The target is Avd, a diversity-generating retroelement protein from a Candidatus Saccharibacteria bacterium. Proteins of this family act as accessory factors to the reverse transcriptase that diversifies selected genes. The chain modelled here, which may be one domain of the full sequence, is as follows.

Target sequence: MATTSSAKTASDELLIHTKMVDFLAWLFPILNTFPKNQRMVMCQQISNSALDCLRLIVSARNARSPSKRSSLLFELNVELEVLRKLLSVAHTIGFLNAKRTENGMKQLLELGKMCGGWIKRYDQA

The binder is a minibinder of 67 residues, and the design from which the steps depart is given next.

Starting design: MKSEDEEVEEYFRELKERVKYSKKAREIIESLYELYKSTKSERTKNSVYRLFKSILILVKKNGFKLR

The site on Avd is helical and mostly greasy. Its nonpolar surface includes V21, L24, A25, F28, L51 and L54, and around this lie polar and charged groups: D22, N32, Q44, S47, N48 and R55. In the starting design, helix 2 of the binder lays I28, L32 and L35 against the target's V21, L51 and L54, among others. Helix 3 contributes R43, S47, R50, L51, S54, I55 and L58, which run from the target's D22 to F28 and N32. The C-terminal loop brings F64, K65 and R67 to the target's C43, Q44, S47 and N48. All structures here are computed, and each change in binding is read from a structure prediction model's own assessment of the interface, not from an experiment. Each step is compared with the running best, which at first is the starting design.

The first step is S47K. Binder residue S47 sits on helix 3 and makes a hydrogen bond to the target's D22. The complex between the target and the S47K variant is predicted to bind far less tightly than the running best, which stays unchanged. The model no longer places the binder with confidence, so no contacts can be read for K47. A lysine might be expected to welcome an acidic neighbour, so its greater bulk where a small serine fitted is the likelier problem.

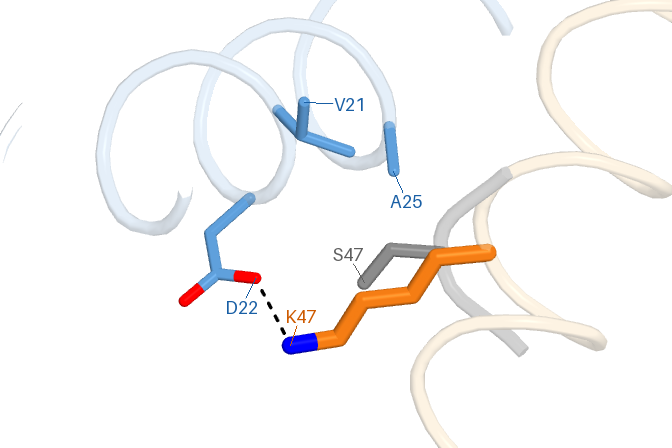
S47K in close-up, with the old side chain in gray, the new one in orange and the target's V21, D22 and A25 in blue. These views use one predicted model apiece and draw its polar contacts as dashes; the discussion ignores those that don't recur across predictions.

The next step joins I28L+I57D. On helix 2, I28 packs against the target's L51 and R55; on helix 3, I57 rests on N32. Under I28L+I57D, predicted affinity for the target goes up, and the pair is carried forward. L28 keeps its old contacts and adds the target's L54, while D57 has only a loose contact with N32. R67 also gains a hydrogen bond from its backbone to the target's R55. A plausible reading is that leucine suits the greasy patch and that an acid is tolerated beside a polar asparagine, but the two mutations are not separated.

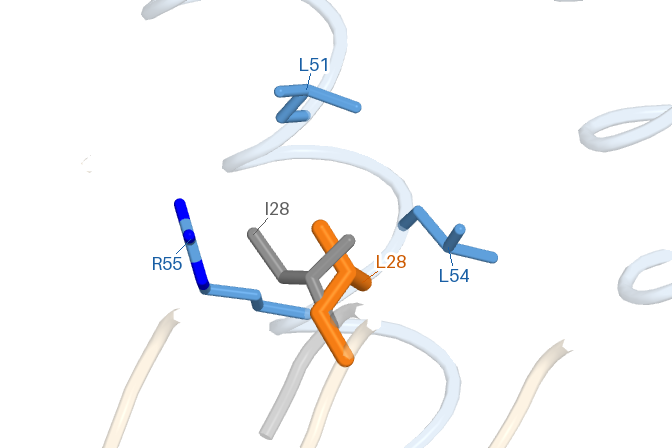
I28L in close-up, with the target's L51, L54 and R55.

L35I+R43K follows. L35, on helix 2, packs against the target's V21, and R43, on helix 3, forms a salt bridge with D22. L35I+R43K is likely a severe setback, and the running best is kept. No trustworthy placement is returned for either new side chain. Both mutations are conservative, one keeping a nonpolar residue and the other a positive charge, so the result hints that shape matters here as well as chemical class. Which of the two does the harm remains open.

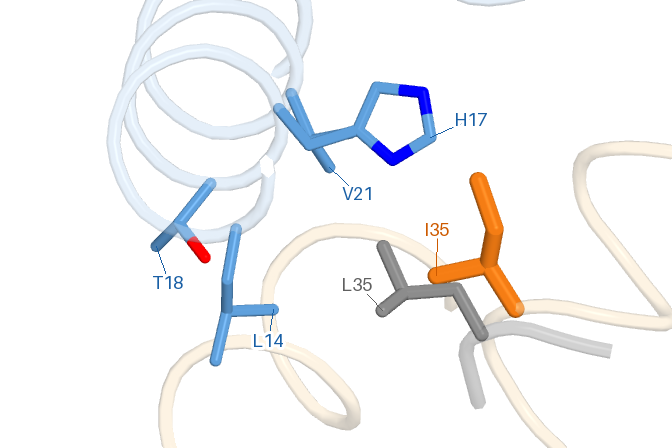
L35I in close-up, with the target's L14, H17, T18 and V21.

I55L+K65M comes next. I55 lies on helix 3 against the target's F28, and K65, in the loop, hydrogen-bonds to Q44 through its backbone. The binder is changed by I55L+K65M, and what follows for binding is, by prediction, strong impairment; the variant is dropped. Yet L55 still packs against F28, and M65 keeps the backbone hydrogen bond, as a change of side chain alone would allow. The binder's L58 does lose its contact with the target's L31, but the contacts do not really explain so large a drop.

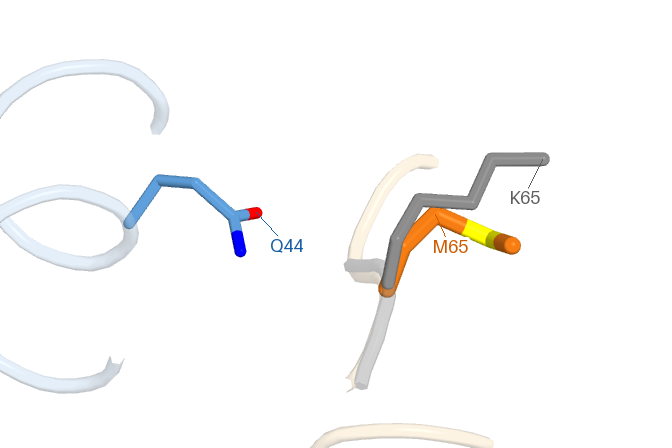
K65M in close-up, with the target's Q44.

F64V is a single mutation in the loop, where F64 packs against the target's Q44 and S47. The F64V variant is set against the running best, and its predicted binding is judged much worse, so F64 is retained. V64 touches only C43, and the binder's R50 loses its packing on A25, although N62 gains a hydrogen bond to N32. The simplest inference is size: valine is too small to cover the surface that the aromatic ring covers.

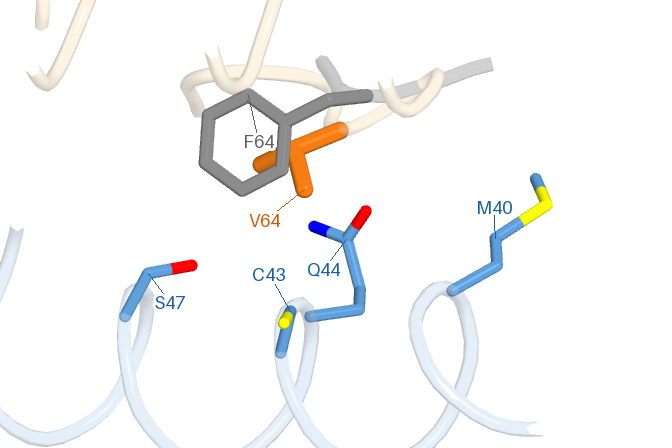
F64V in close-up, with the target's M40, C43, Q44 and S47.

In R50K+L58Y both mutations fall on helix 3. The side chain of R50 hydrogen-bonds to the backbone of the target's A25 and packs on that residue, while L58 packs among F28, L31 and N32. For R50K+L58Y, the predicted effect is strongly unfavorable for binding, and the running best stands. The pose is too uncertain to show what K50 or Y58 touches. Lysine has fewer hydrogen-bonding groups than arginine, and tyrosine brings bulk and a hydroxyl into a largely nonpolar pocket; either could contribute, and the step cannot say which.

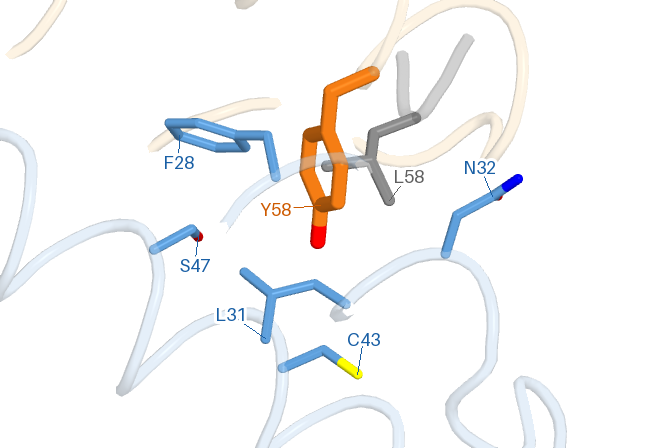
L58Y in close-up, with the target's F28, L31, N32, C43 and S47.

L32F+T44N pairs a core position with a marginal one. L32, on helix 2, packs against the target's V21 and L54, whereas T44, on helix 3, only grazes T18. The complex between the target and the L32F+T44N variant is predicted to bind far less tightly than the running best, and the variant is set aside. Neither new residue has a reliable position. The larger ring of phenylalanine may not fit where leucine did, though T44N is not excluded as a cause.

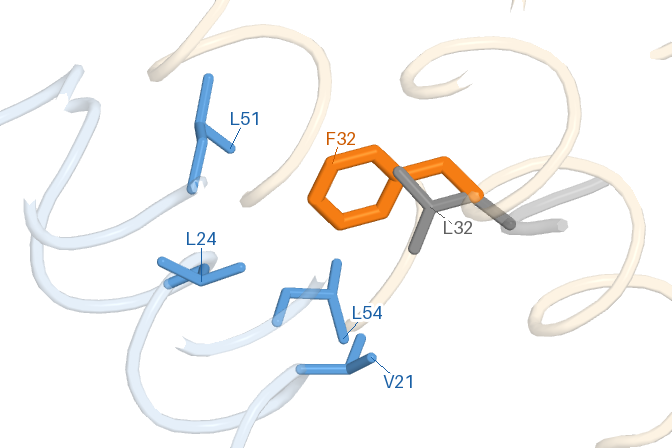
L32F in close-up, laid onto the earlier design's pose, with the target's V21, L24, L51 and L54.

S47Y+L51S returns to helix 3. S47 touches V21 and hydrogen-bonds to D22 on the target, and L51 packs among L24, A25 and F28. Under S47Y+L51S, predicted affinity for the target falls steeply, and the running best is unchanged. The interface can no longer be modelled with confidence. The pair puts a bulky ring where a small residue sat and a small polar residue where a greasy one sat, and both exchanges plausibly run against the local surface.

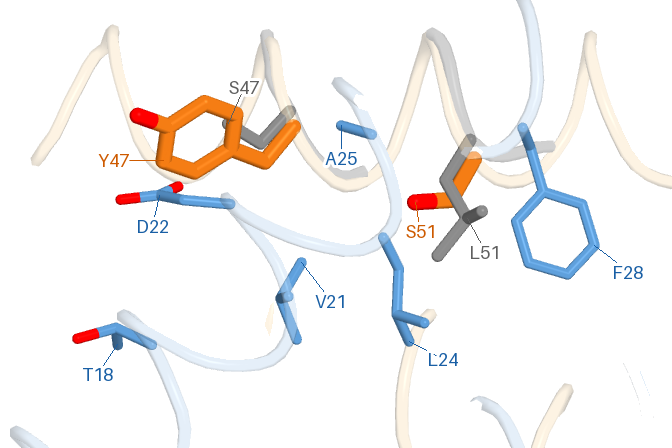
S47Y+L51S in close-up, laid onto the earlier design's pose, with the target's T18, V21, D22, L24, A25 and F28.

R67E reverses a charge at the end of the loop, where the backbone of R67 hydrogen-bonds to the target's R55. R67E is likely a major setback, and R67 stays. The prediction gives no dependable contacts for E67. The contacts do not explain the result: the hydrogen bond belongs to the backbone, and a negative charge near R55 might have been expected to help.

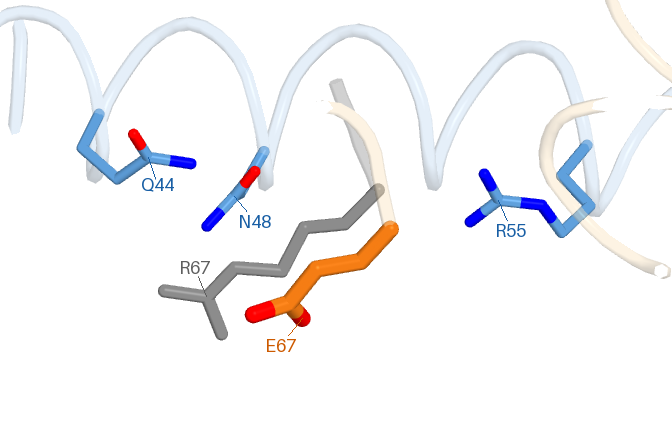
R67E in close-up, with the target's Q44, N48 and R55.

L51I+F64M changes two nonpolar residues into two others. L51 packs against the target's L24, A25 and F28, and F64 against Q44 and S47. The binder is changed by L51I+F64M, and the consequence for binding is again predicted to be strong impairment; neither mutation is kept. No settled pose shows where I51 and M64 lie. Nonpolar character alone seems not to be enough, and the loss of the aromatic ring at position 64 may matter, but the blame cannot be divided.

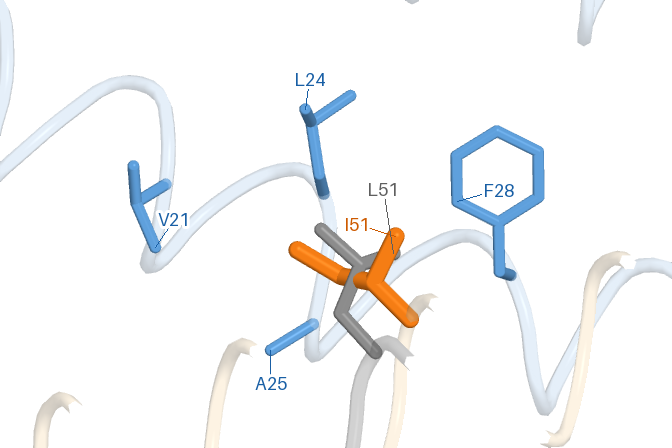
L51I in close-up, with the target's V21, L24, A25 and F28.

F64W+R67E keeps an aromatic ring at position 64, where F64 packs on the target's Q44 and S47, and repeats the charge reversal at R67, whose backbone hydrogen-bonds to R55. Scored against the running best, the F64W+R67E variant is predicted to bind much worse, and it is not adopted. The new contacts cannot be resolved. Since R67E alone already brings a large predicted loss, this step says little about tryptophan itself.

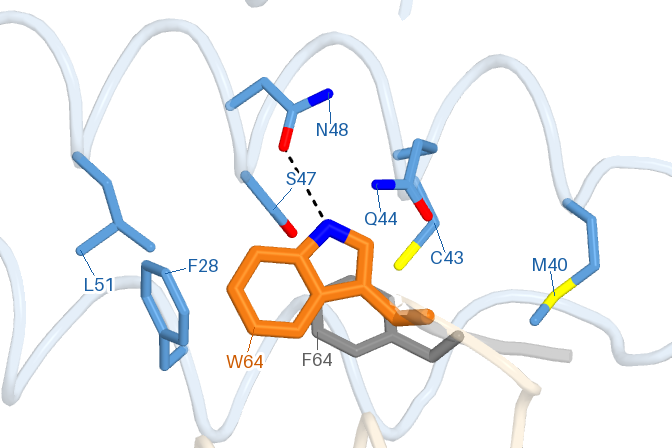
F64W in close-up, with the target's F28, M40, C43, Q44, S47, N48 and L51.

N62V alters a loop residue that has only a slight contact with the target's M40. For N62V, the predicted effect is highly unfavorable for binding, and N62 remains. V62 cannot be placed reliably. The faint contact does not account for the size of the drop; a polar residue may simply suit this loop better than a greasy one.

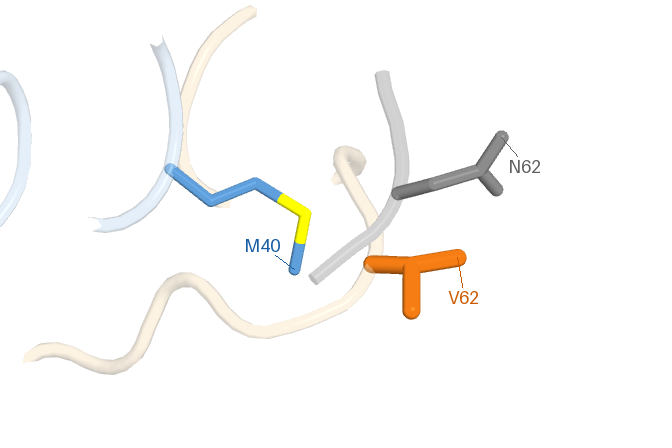
N62V in close-up, with the target's M40.

S31A+F64V combines a helix 2 mutation with one already seen in the loop. S31 lies loosely near the target's H17 and V58, and F64 packs on Q44 and S47. The complex between the target and the S31A+F64V variant is predicted to bind far more weakly than the running best, which carries on. A31 stays loosely near V58, and V64 reaches C43 and Q44 but not S47. Elsewhere L32 loses V21, R50 loses A25 and R67 loses its backbone hydrogen bond to R55. F64V alone gives a similarly large loss, so the smaller side chain at 64 is the likely burden, and S31A shows no sign of relieving it.

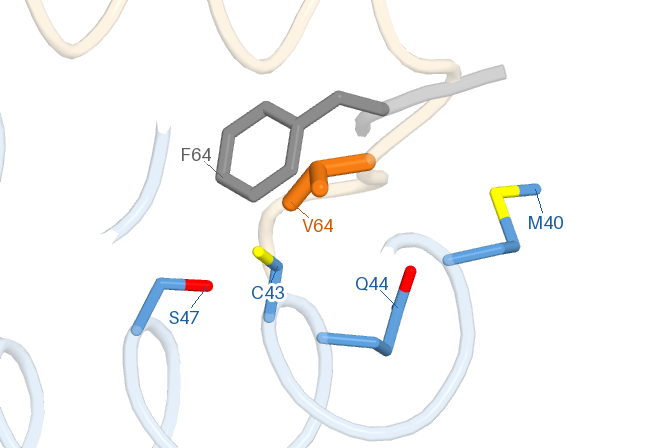
F64V in close-up, from the S31A+F64V variant, with the target's M40, C43, Q44 and S47.

K61D+N62V acts on adjacent loop residues. K61 sits near the target's R39, a like charge, and N62 lightly touches M40. Under K61D+N62V, predicted affinity for the target drops sharply, and both original residues are kept. No contacts can be assigned with confidence. An aspartate might be expected to ease the repulsion from R39, but any such gain does not offset the loss that N62V also shows alone.

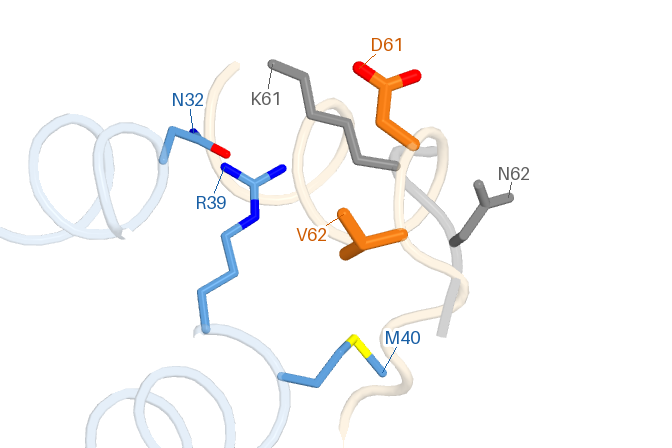
K61D+N62V in close-up, with the target's N32, R39 and M40.

I55M revisits the helix 3 residue that packs on the target's F28. I55M is likely an improvement, and M55 enters the running best. The methionine still packs on F28, and the binder's K61 now hydrogen-bonds to the backbone of the target's N32. Methionine's longer, more flexible side chain may suit the aromatic surface.

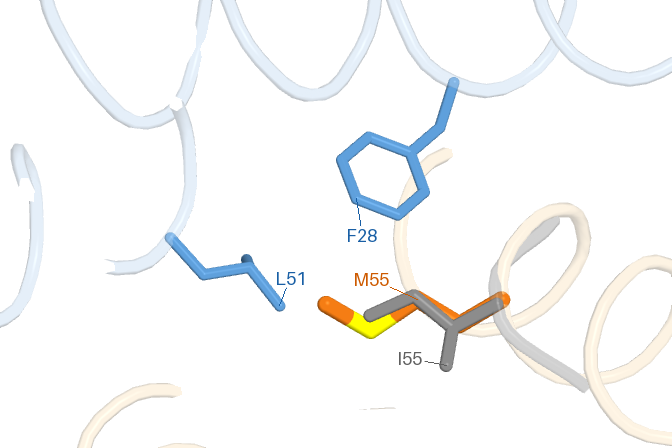
I55M in close-up, with the target's F28 and L51.

S47K is then tried again in this new background, where S47 both packs on the target's D22 and hydrogen-bonds to it. The binder is changed by S47K, and what follows for binding is, as computed, severe impairment; S47 is kept. The pose is once more too uncertain to interpret. The same inference holds: a large side chain fits poorly here, even with a charge opposite to that of D22.

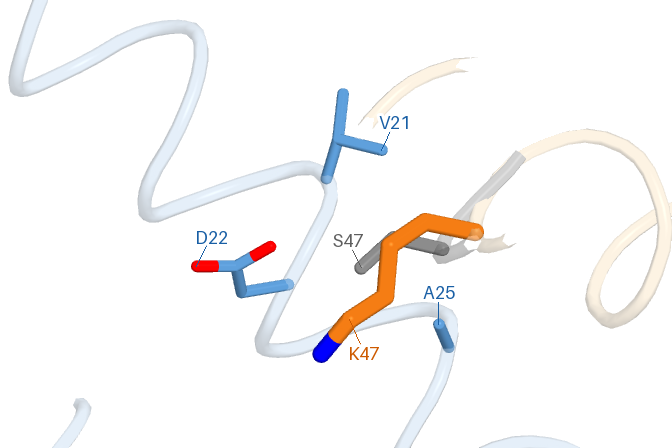
S47K in close-up, in the background that carries M55, with the target's V21, D22 and A25.

N62V is also repeated, with N62 still only skimming the target's M40. The N62V variant is compared with the running best, and its binding is predicted to be worse, though not drastically so; N62 stays. V62 keeps the same slight contact, but two hydrogen bonds to the target's N32 disappear, one from the backbone of S54 and one from the side chain of K61. The harm may therefore be indirect, through neighbouring residues.

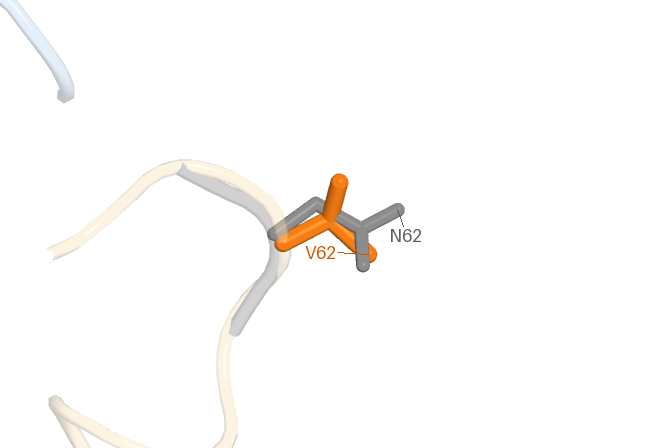
N62V in close-up, in the background that carries M55, where no target residue lies close enough to be drawn.

The overall best is thus the variant that carries I28L, I57D and I55M, and its binding is predicted to be far better than that of the starting design.

Final design: MKSEDEEVEEYFRELKERVKYSKKARELIESLYELYKSTKSERTKNSVYRLFKSMLDLVKKNGFKLR

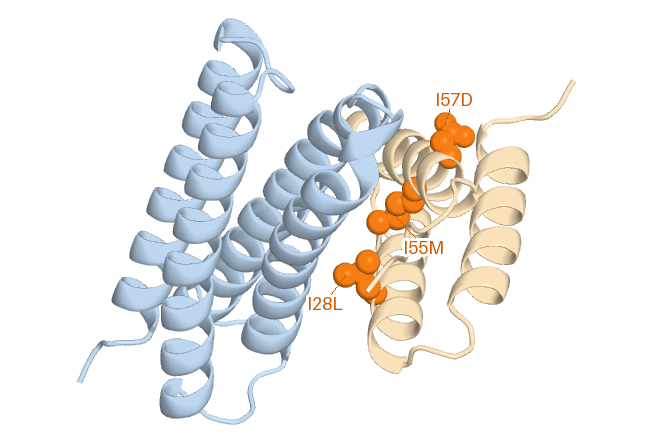
The whole complex, with the target in pale blue, the binder in pale orange and the side chains that differ from the starting design as orange spheres.

What the predictions favor at this site is a binder with a closely fitted nonpolar core and a few well-placed polar groups. L28, L32 and L35 on helix 2 cover the target's V21, L51 and L54, while L51, M55 and L58 on helix 3 gather around F28. Leucine is the residue to keep at 32, 35, 51 and 58, although every substitute there was tried only alongside another mutation. At 55, methionine is favored over isoleucine; leucine was seen only with K65M and remains unresolved. Position 47 calls for a small polar residue beside D22, and lysine is disfavored in both backgrounds. R43, which forms a salt bridge with D22, and R50, which bonds to the backbone of A25, are best left as arginines, with the caution that lysine was never tested alone at either. In the loop, the predictions favor phenylalanine at 64 over the smaller valine, asparagine at 62 over valine, and arginine at 67 over glutamate, the last without a clear cause in the contacts. Aspartate at 57 is acceptable at the edge near N32, at least together with L28. The changes to avoid are bulk at 47, lost volume at 64, and the assumption that a residue of the same class will fill the same space.